Building a nanobody interface on an OmpA family protein

The target is an OmpA family protein, possibly a single domain of it: MIRALLLLLAMMAPAAAQLRDFSCVGAERLEGDAVSLDFQRGADRLTPEAIAVLAPLAESGKAAPERNFCVLGFAASPEGGAQTASRLAARRARAVALQLSQLGIERDRVRAEARTRGFSTPREGRGVDRRAGARIILLPLS

The starting binder is a nanobody of 114 residues: QVQLVESGGGLVQAGGSLRLSCAASGSISNIVFMGWYRQAPGKQRELVAAITSAGIIVYADSVKGRFTLSRDNAKNTVYLQMNSLKPEDTAVYYCNVYDRRSYWGQGTQVTVSS

The site combines a helical stretch of the target, from A52 to A63, with a short strand from A34 to S36 and the loop residues G32 and D33. Much of it is nonpolar, with acidic side chains at D33 and E59. At the start, the nanobody's F33, Y37, L47, A50, V58 and W104 lie against the helix, Y98 spans helix and strand, and V32 and S53 meet the target's D33. Numbering runs sequentially along each chain and follows no antibody scheme.

Every structure and outcome here is a model's prediction, and none has been checked by experiment. Each candidate is made from the incumbent, the best design so far, and compared with it. Edits always refer to the binder.

1. Q: What does N to H at position 30, in CDR1, do? A: Predicted affinity is higher, and this candidate becomes the incumbent. N30 only grazes the target's G32, whereas H30 rests against it and hydrogen bonds to the target's D33. The histidine ring offers both a flat face for an exposed glycine and a donor for a carboxylate, which plausibly outweighs the contact lost between the binder's L47 and the target's P56.

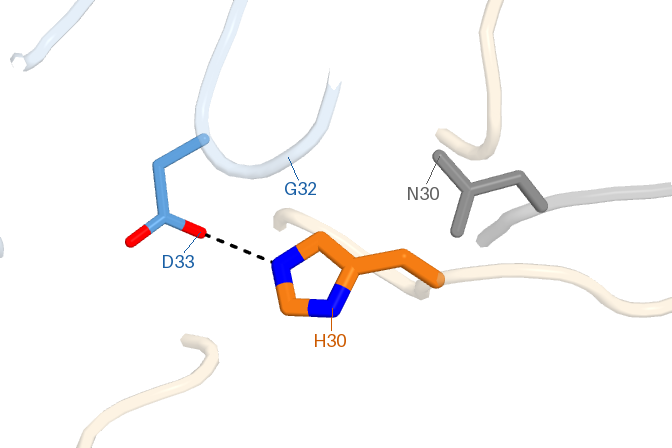
N to H at position 30 beside the target's G32 and D33, with the old side chain in gray, the new one in orange and target residues in blue. In every panel, a dashed line is a polar contact in that particular model; a bond that most other predictions lack is treated as absent in the text.

2. Q: What about T to H at position 52 in CDR2, with Y to W at 98 and R to H at 100 in CDR3? A: Predicted affinity is far lower. In the incumbent, T52 lies on the target's P56, Y98 covers its V35 and V53 while hydrogen bonding to the S36 backbone, and R100 brushes its T121. The candidate cannot be placed reliably on the target. Larger rings at 52 and 98 may crowd the interface, but no single edit can be blamed.

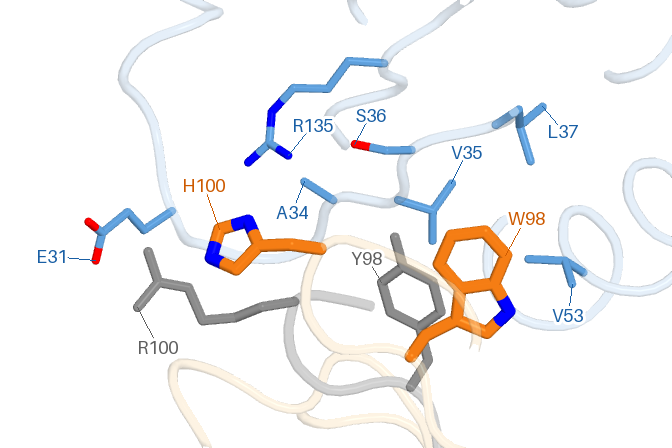
Y to W at 98 and R to H at 100, near the target's V35, S36 and V53.

3. Q: How does H to D at position 30 fare? A: The candidate has much lower predicted affinity. D30 makes no lasting contact, giving up both the packing on the target's G32 and the hydrogen bond to its D33. Aspartate has no ring and normally no donor, and its negative charge is likely unwelcome near another carboxylate.

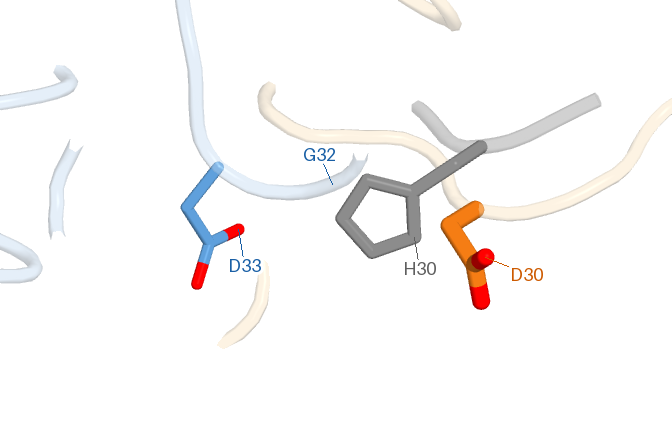
H to D at position 30, with the target's G32 and D33.

4. Q: What follows from H to R at position 30 and V to N at 32 in CDR1, plus S to L at 102 in CDR3? A: Predicted affinity is far lower. R30 still lies on the target's G32, and both R30 and N32 hydrogen bond to that residue's backbone. However, the target's D33 loses its bond from H30 and its packing from V32. L102 sits against the target's V53, which serine only skims. The losses at D33 may dominate, though the three effects cannot be separated here.

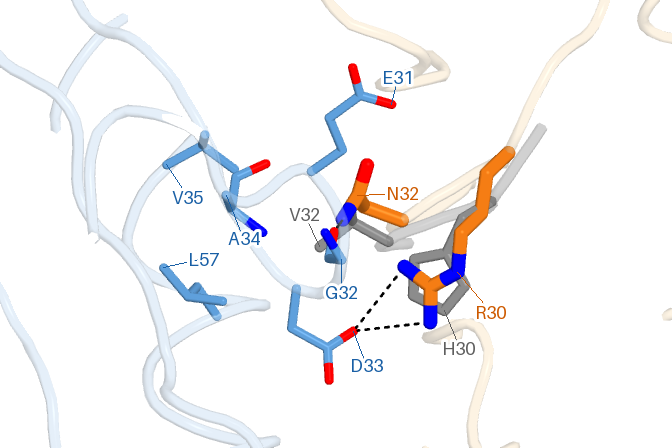
H to R at 30 and V to N at 32, near the target's G32, D33 and A34.

5. Q: What is the effect of S to T at position 53, in CDR2? A: Predicted affinity comes out lower. S53 hydrogen bonds to the target's D33, while T53 is only faintly in contact with it. Threonine keeps the hydroxyl, but its extra methyl group may stop that hydroxyl from pointing at the carboxylate.

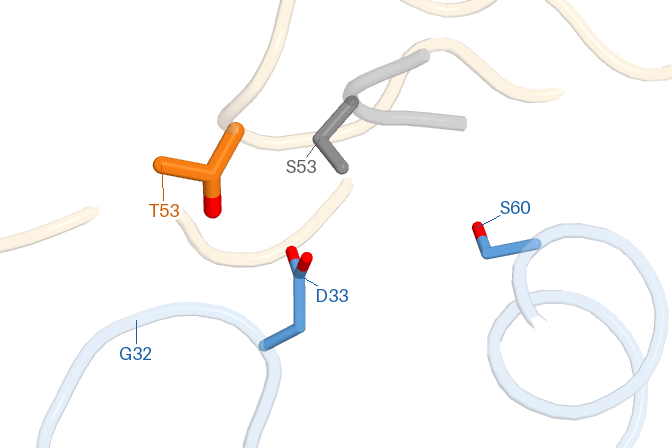
S to T at position 53, with the target's G32, D33 and S60.

6. Q: And Y to V at position 98? A: Predicted affinity is about the same, so the incumbent stays. V98 keeps the contact with the target's V35 but loses tyrosine's packing on V53 and its bond to the S36 backbone. The binder shifts, letting its R100 form a backbone-to-backbone hydrogen bond with the target's S36 and its R101 a salt bridge with the target's D38. These gains seem to offset the losses.

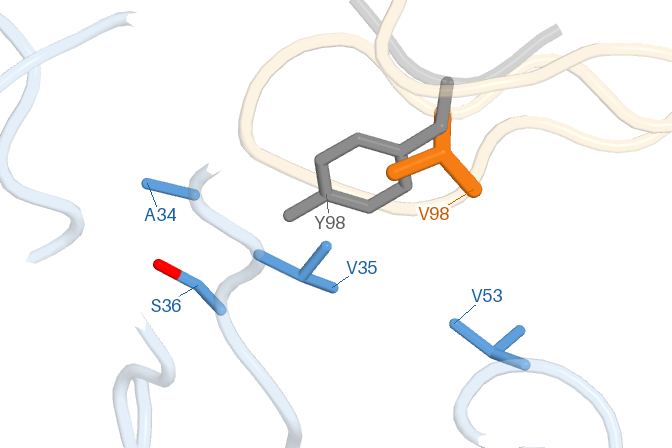
Y to V at position 98, with the target's A34, V35, S36 and V53.

7. Q: What happens with S to K at position 53, R to Q at 100 and S to A at 102? A: This combination lowers predicted affinity. Lysine might seem a natural partner for the target's D33, but K53 merely brushes G32 and D33, and serine's hydrogen bond is gone. Q100 and A102 lose their predecessors' faint contacts, and the binder's H30 no longer packs on the target's G32. A weaker hold on that loop is a plausible cause, although no edit is isolated.

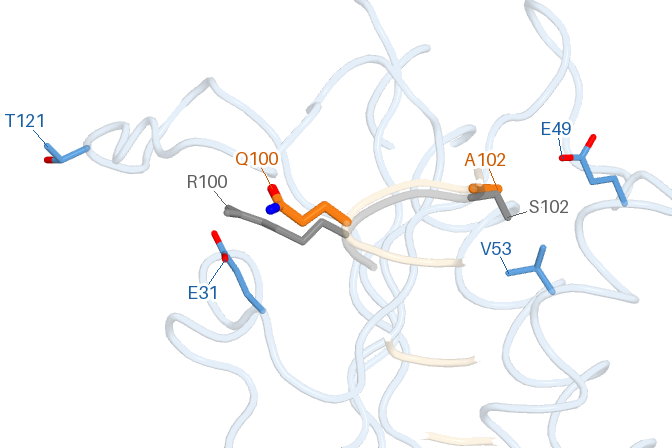
R to Q at 100 and S to A at 102, with the target's E31, E49, V53 and T121.

8. Q: How about F to M at position 33 in CDR1, Y to M at 98 and R to T at 100? A: Predicted affinity ends up much lower. The binder moves, and M33 lies on the target's P56 and L57 where F33 covers V53 and P56. M98 retains the target's V35 and V53 without the bond to S36, and T100 skims the loop and strand. Swapping two rigid rings for flexible chains may be costly, but the contacts do not explain so large a drop.

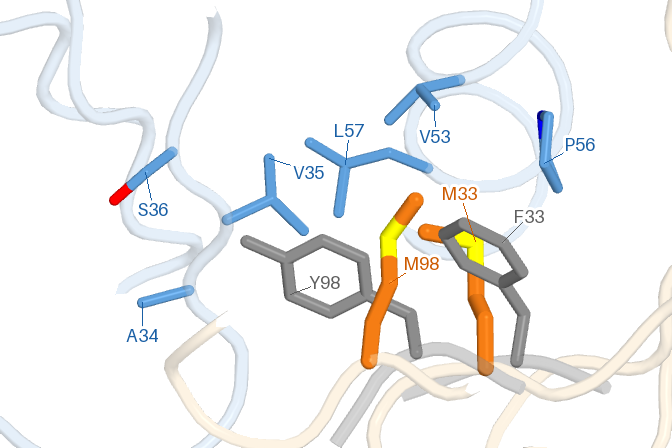
F to M at 33 and Y to M at 98, near the target's V35, V53, P56 and L57.

9. Q: What does V to Q at position 58, in CDR2, do? A: Predicted affinity is lower. Both side chains rest against the target's E59, so the contacts leave the result unexplained. Glutamine may pay for its flexibility and polarity without earning a hydrogen bond in return.

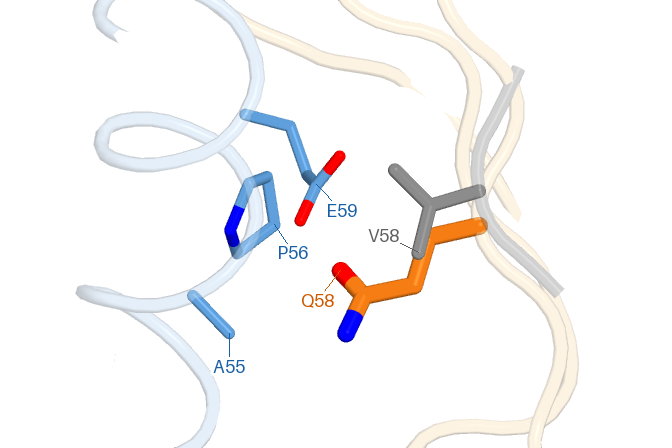
V to Q at position 58, with the target's A55, P56 and E59.

10. Q: How does S to E at position 53 compare? A: It gives lower predicted affinity. Serine's hydrogen bond to the target's D33 is replaced by a close approach between two negative charges. The lost bond and the repulsion probably both contribute.

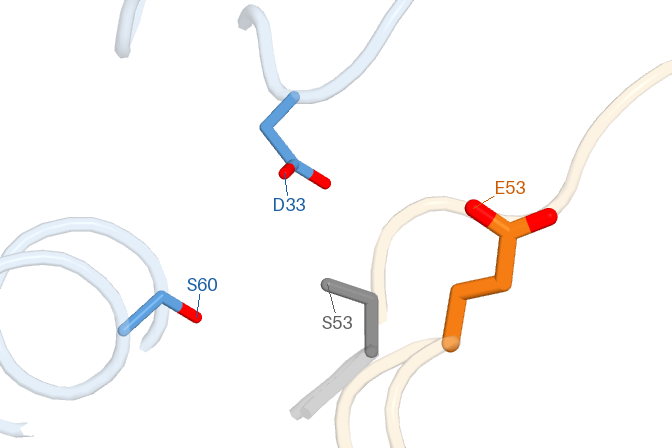
S to E at position 53, with the target's D33 and S60.

11. Q: What comes of S to N at position 53, I to L at 56 and V to I at 58, all in CDR2? A: Predicted affinity is lower. L56 keeps isoleucine's contact with the target's A63, I58 reaches its P56 as well as E59, and the binder's W104 picks up the target's E49. Yet N53 has no stable partner, and the binder's H30 also loses its hydrogen bond to the target's D33. The added packing apparently cannot make up for those bonds, though the edits are only seen together.

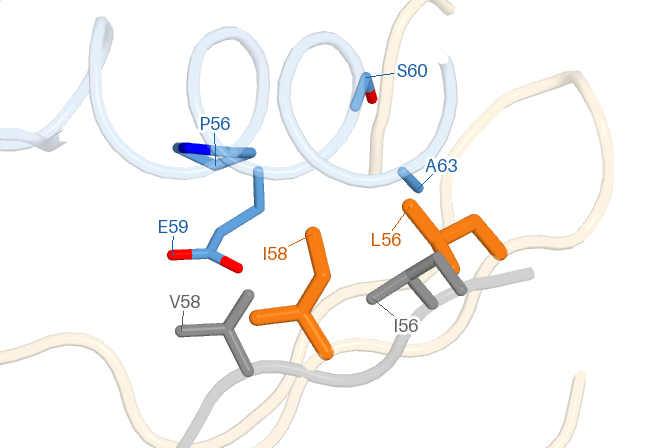
I to L at 56 and V to I at 58, with the target's P56, E59, S60 and A63.

12. Q: What about V to I at position 32, A to D at 54 in CDR2 and Y to L at 98? A: Predicted affinity is higher, and all three edits pass into the new incumbent. I32 stays on the target's D33, and D54 makes a salt bridge with its R67, where alanine has no steady contact. L98 keeps the target's V35 and trades V53 and the S36 bond for P56 and L57, a nonpolar patch suited to leucine. As the binder resettles, its F33 and L47 gain the target's E59 and its T52 gains S60, while its F33 leaves the target's V53 and its Y37 leaves A52. The credit belongs to the set as a whole.

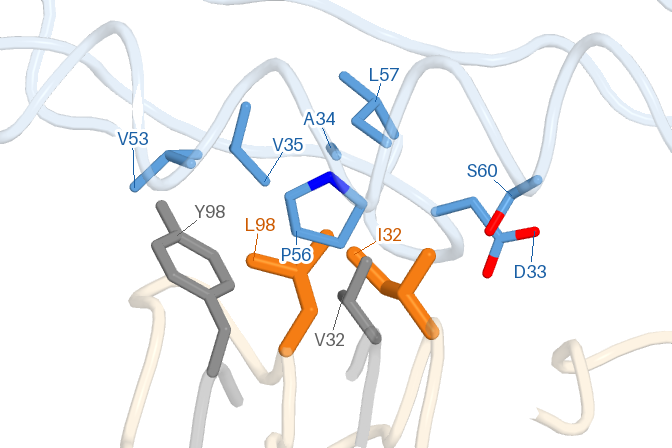
V to I at 32 and Y to L at 98, near the target's D33, V35, P56 and L57.

13. Q: What is the effect of D to Q at position 54? A: Predicted affinity is essentially unchanged, and the incumbent keeps D54. Q54 replaces the salt bridge to the target's R67 with a hydrogen bond and packing against the same residue. This suggests that a neutral polar partner serves the arginine about as well as a charged one.

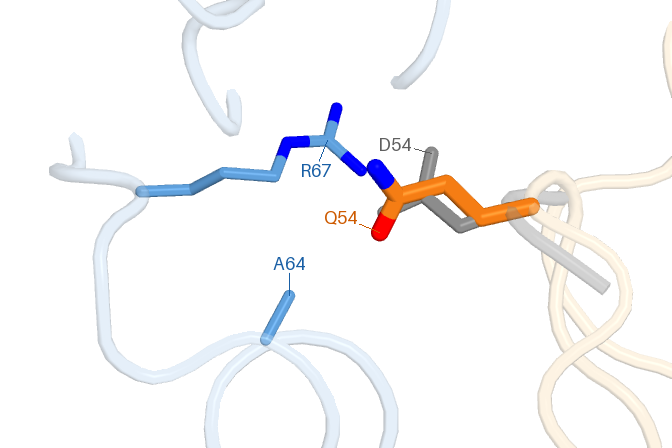
D to Q at position 54, with the target's A64 and R67.

14. Q: How do I to H at position 32, D to Y at 54 and S to F at 102 fare together? A: Predicted affinity is far lower. The incumbent's I32, D54 and S102 meet the target's D33, R67 and V53 respectively, but the candidate has no dependable binding position. Three new rings may be too bulky for the site, and which matters most is unknown.

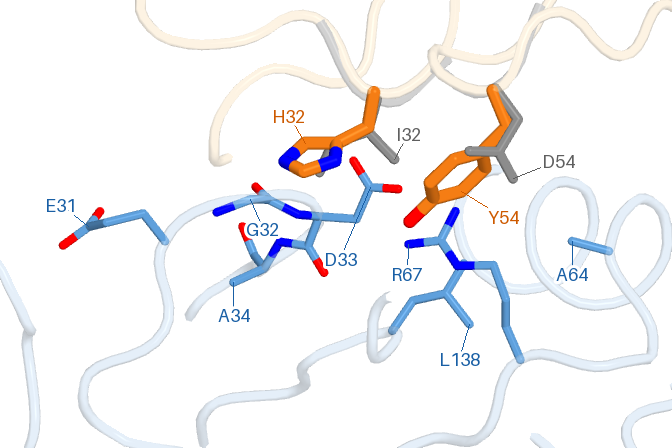
I to H at 32 and D to Y at 54, with the variant laid onto the earlier design's pose near the target's D33 and R67.

15. Q: What follows from H to N at position 30, I to R at 32 and D to E at 54? A: The result is much lower predicted affinity. N30 bonds to the target's G32 backbone, losing histidine's packing and its bond to D33. R32 exchanges packing on the target's D33 for a bond to its backbone and contact with V35, and E54 bonds to the target's S60 instead of R67. The binder shifts, its Y37 returning to the target's A52 and its F33 reaching L57, while its F33, L47 and T52 lose the target's E59 and S60. The new contacts seem poor substitutes, but the blame cannot be divided.

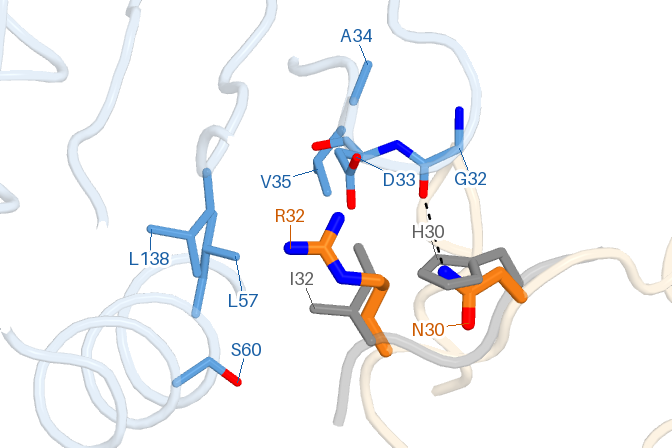
H to N at 30 and I to R at 32, near the target's G32, D33 and V35.

16. Q: What does S to L at position 102 do on its own? A: Predicted affinity is higher, making this the incumbent. S102 by now rests on the target's V53, and L102 covers both A52 and V53. A larger nonpolar side chain probably buries this part of the helix better. The same edit appears in candidate 4, where its companions or the earlier pose may mask the benefit.

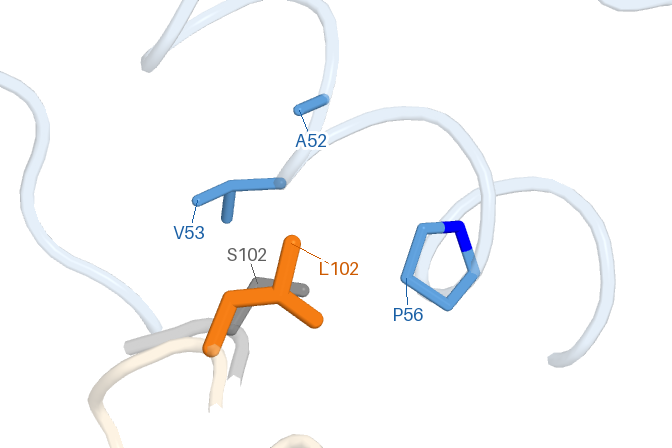
S to L at position 102, with the target's A52, V53 and P56.

17. Q: And F to N at position 33? A: Predicted affinity holds about level, so F33 is retained. Phenylalanine lies on the target's P56 and E59. N33 gives up E59 but stays on P56, hydrogen bonding to its backbone and to the target's S60, while the binder's L102 also reaches P56. These additions appear to compensate for the missing ring.

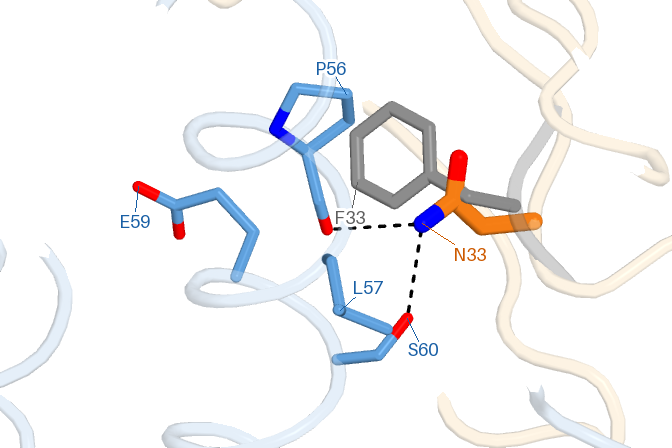
F to N at position 33, with the target's P56, L57, E59 and S60.

18. Q: How does S to V at position 53 compare? A: Predicted affinity is far lower. No trustworthy arrangement of the complex emerges, so there are no new contacts to read. Valine is branched like threonine and has no hydroxyl, so it cannot replace serine's hydrogen bond to the target's D33, a likely reason for the drop.

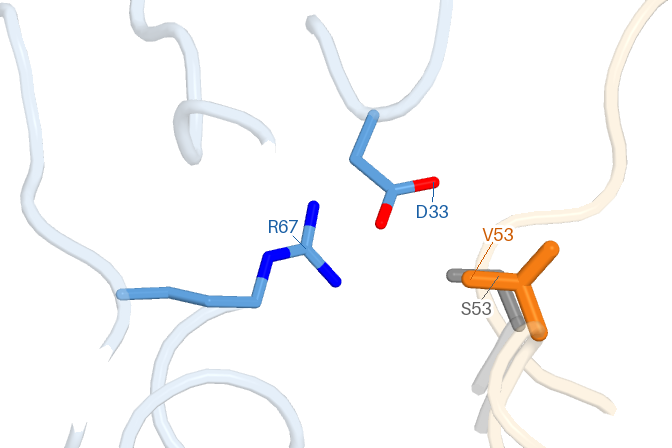
S to V at position 53, with the variant laid onto the earlier design's pose near the target's D33 and R67.

The best design overall is candidate 16, which carries H30, I32, D54, L98 and L102. Its modelled interface is confident, and its predicted affinity is far higher than that of the start.

Its sequence is: QVQLVESGGGLVQAGGSLRLSCAASGSISHIIFMGWYRQAPGKQRELVAAITSDGIIVYADSVKGRFTLSRDNAKNTVYLQMNSLKPEDTAVYYCNVLDRRLYWGQGTQVTVSS

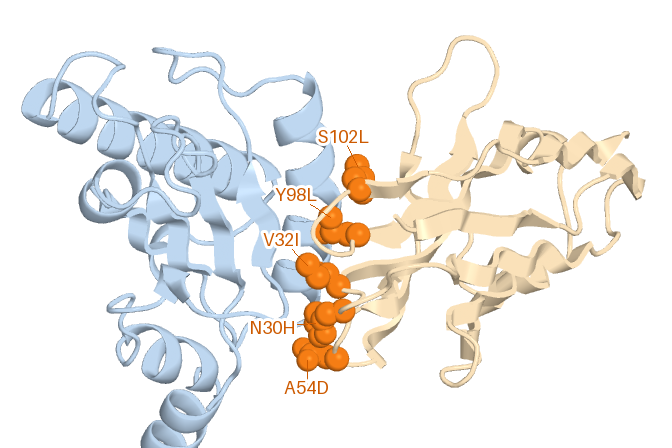
The whole final complex, with the target in pale blue, the binder in pale orange and the side chains that differ from the start as orange spheres.

The predictions favor a binder that holds the target's D33 closely, with hydrogen bonds from histidine at position 30 and serine at 53, and a branched nonpolar side chain at 32 resting alongside. Every candidate that replaces H30 or S53 has lower predicted affinity. They also favor nonpolar cover for the helix and strand: leucine at 102 on the target's A52 and V53 and, as part of a combined edit, leucine at 98 on its V35, P56 and L57.

Elsewhere there is some freedom. Position 54 can meet the target's R67 with aspartate or glutamine, and position 33 can meet its P56 with phenylalanine or asparagine. The binder's L47, T52 and I56 complete the interface on the target's E59, S60 and A63. The predictions argue against acidic residues at 30 or 53, branched side chains at 53, glutamine at 58 and adding several bulky rings at once.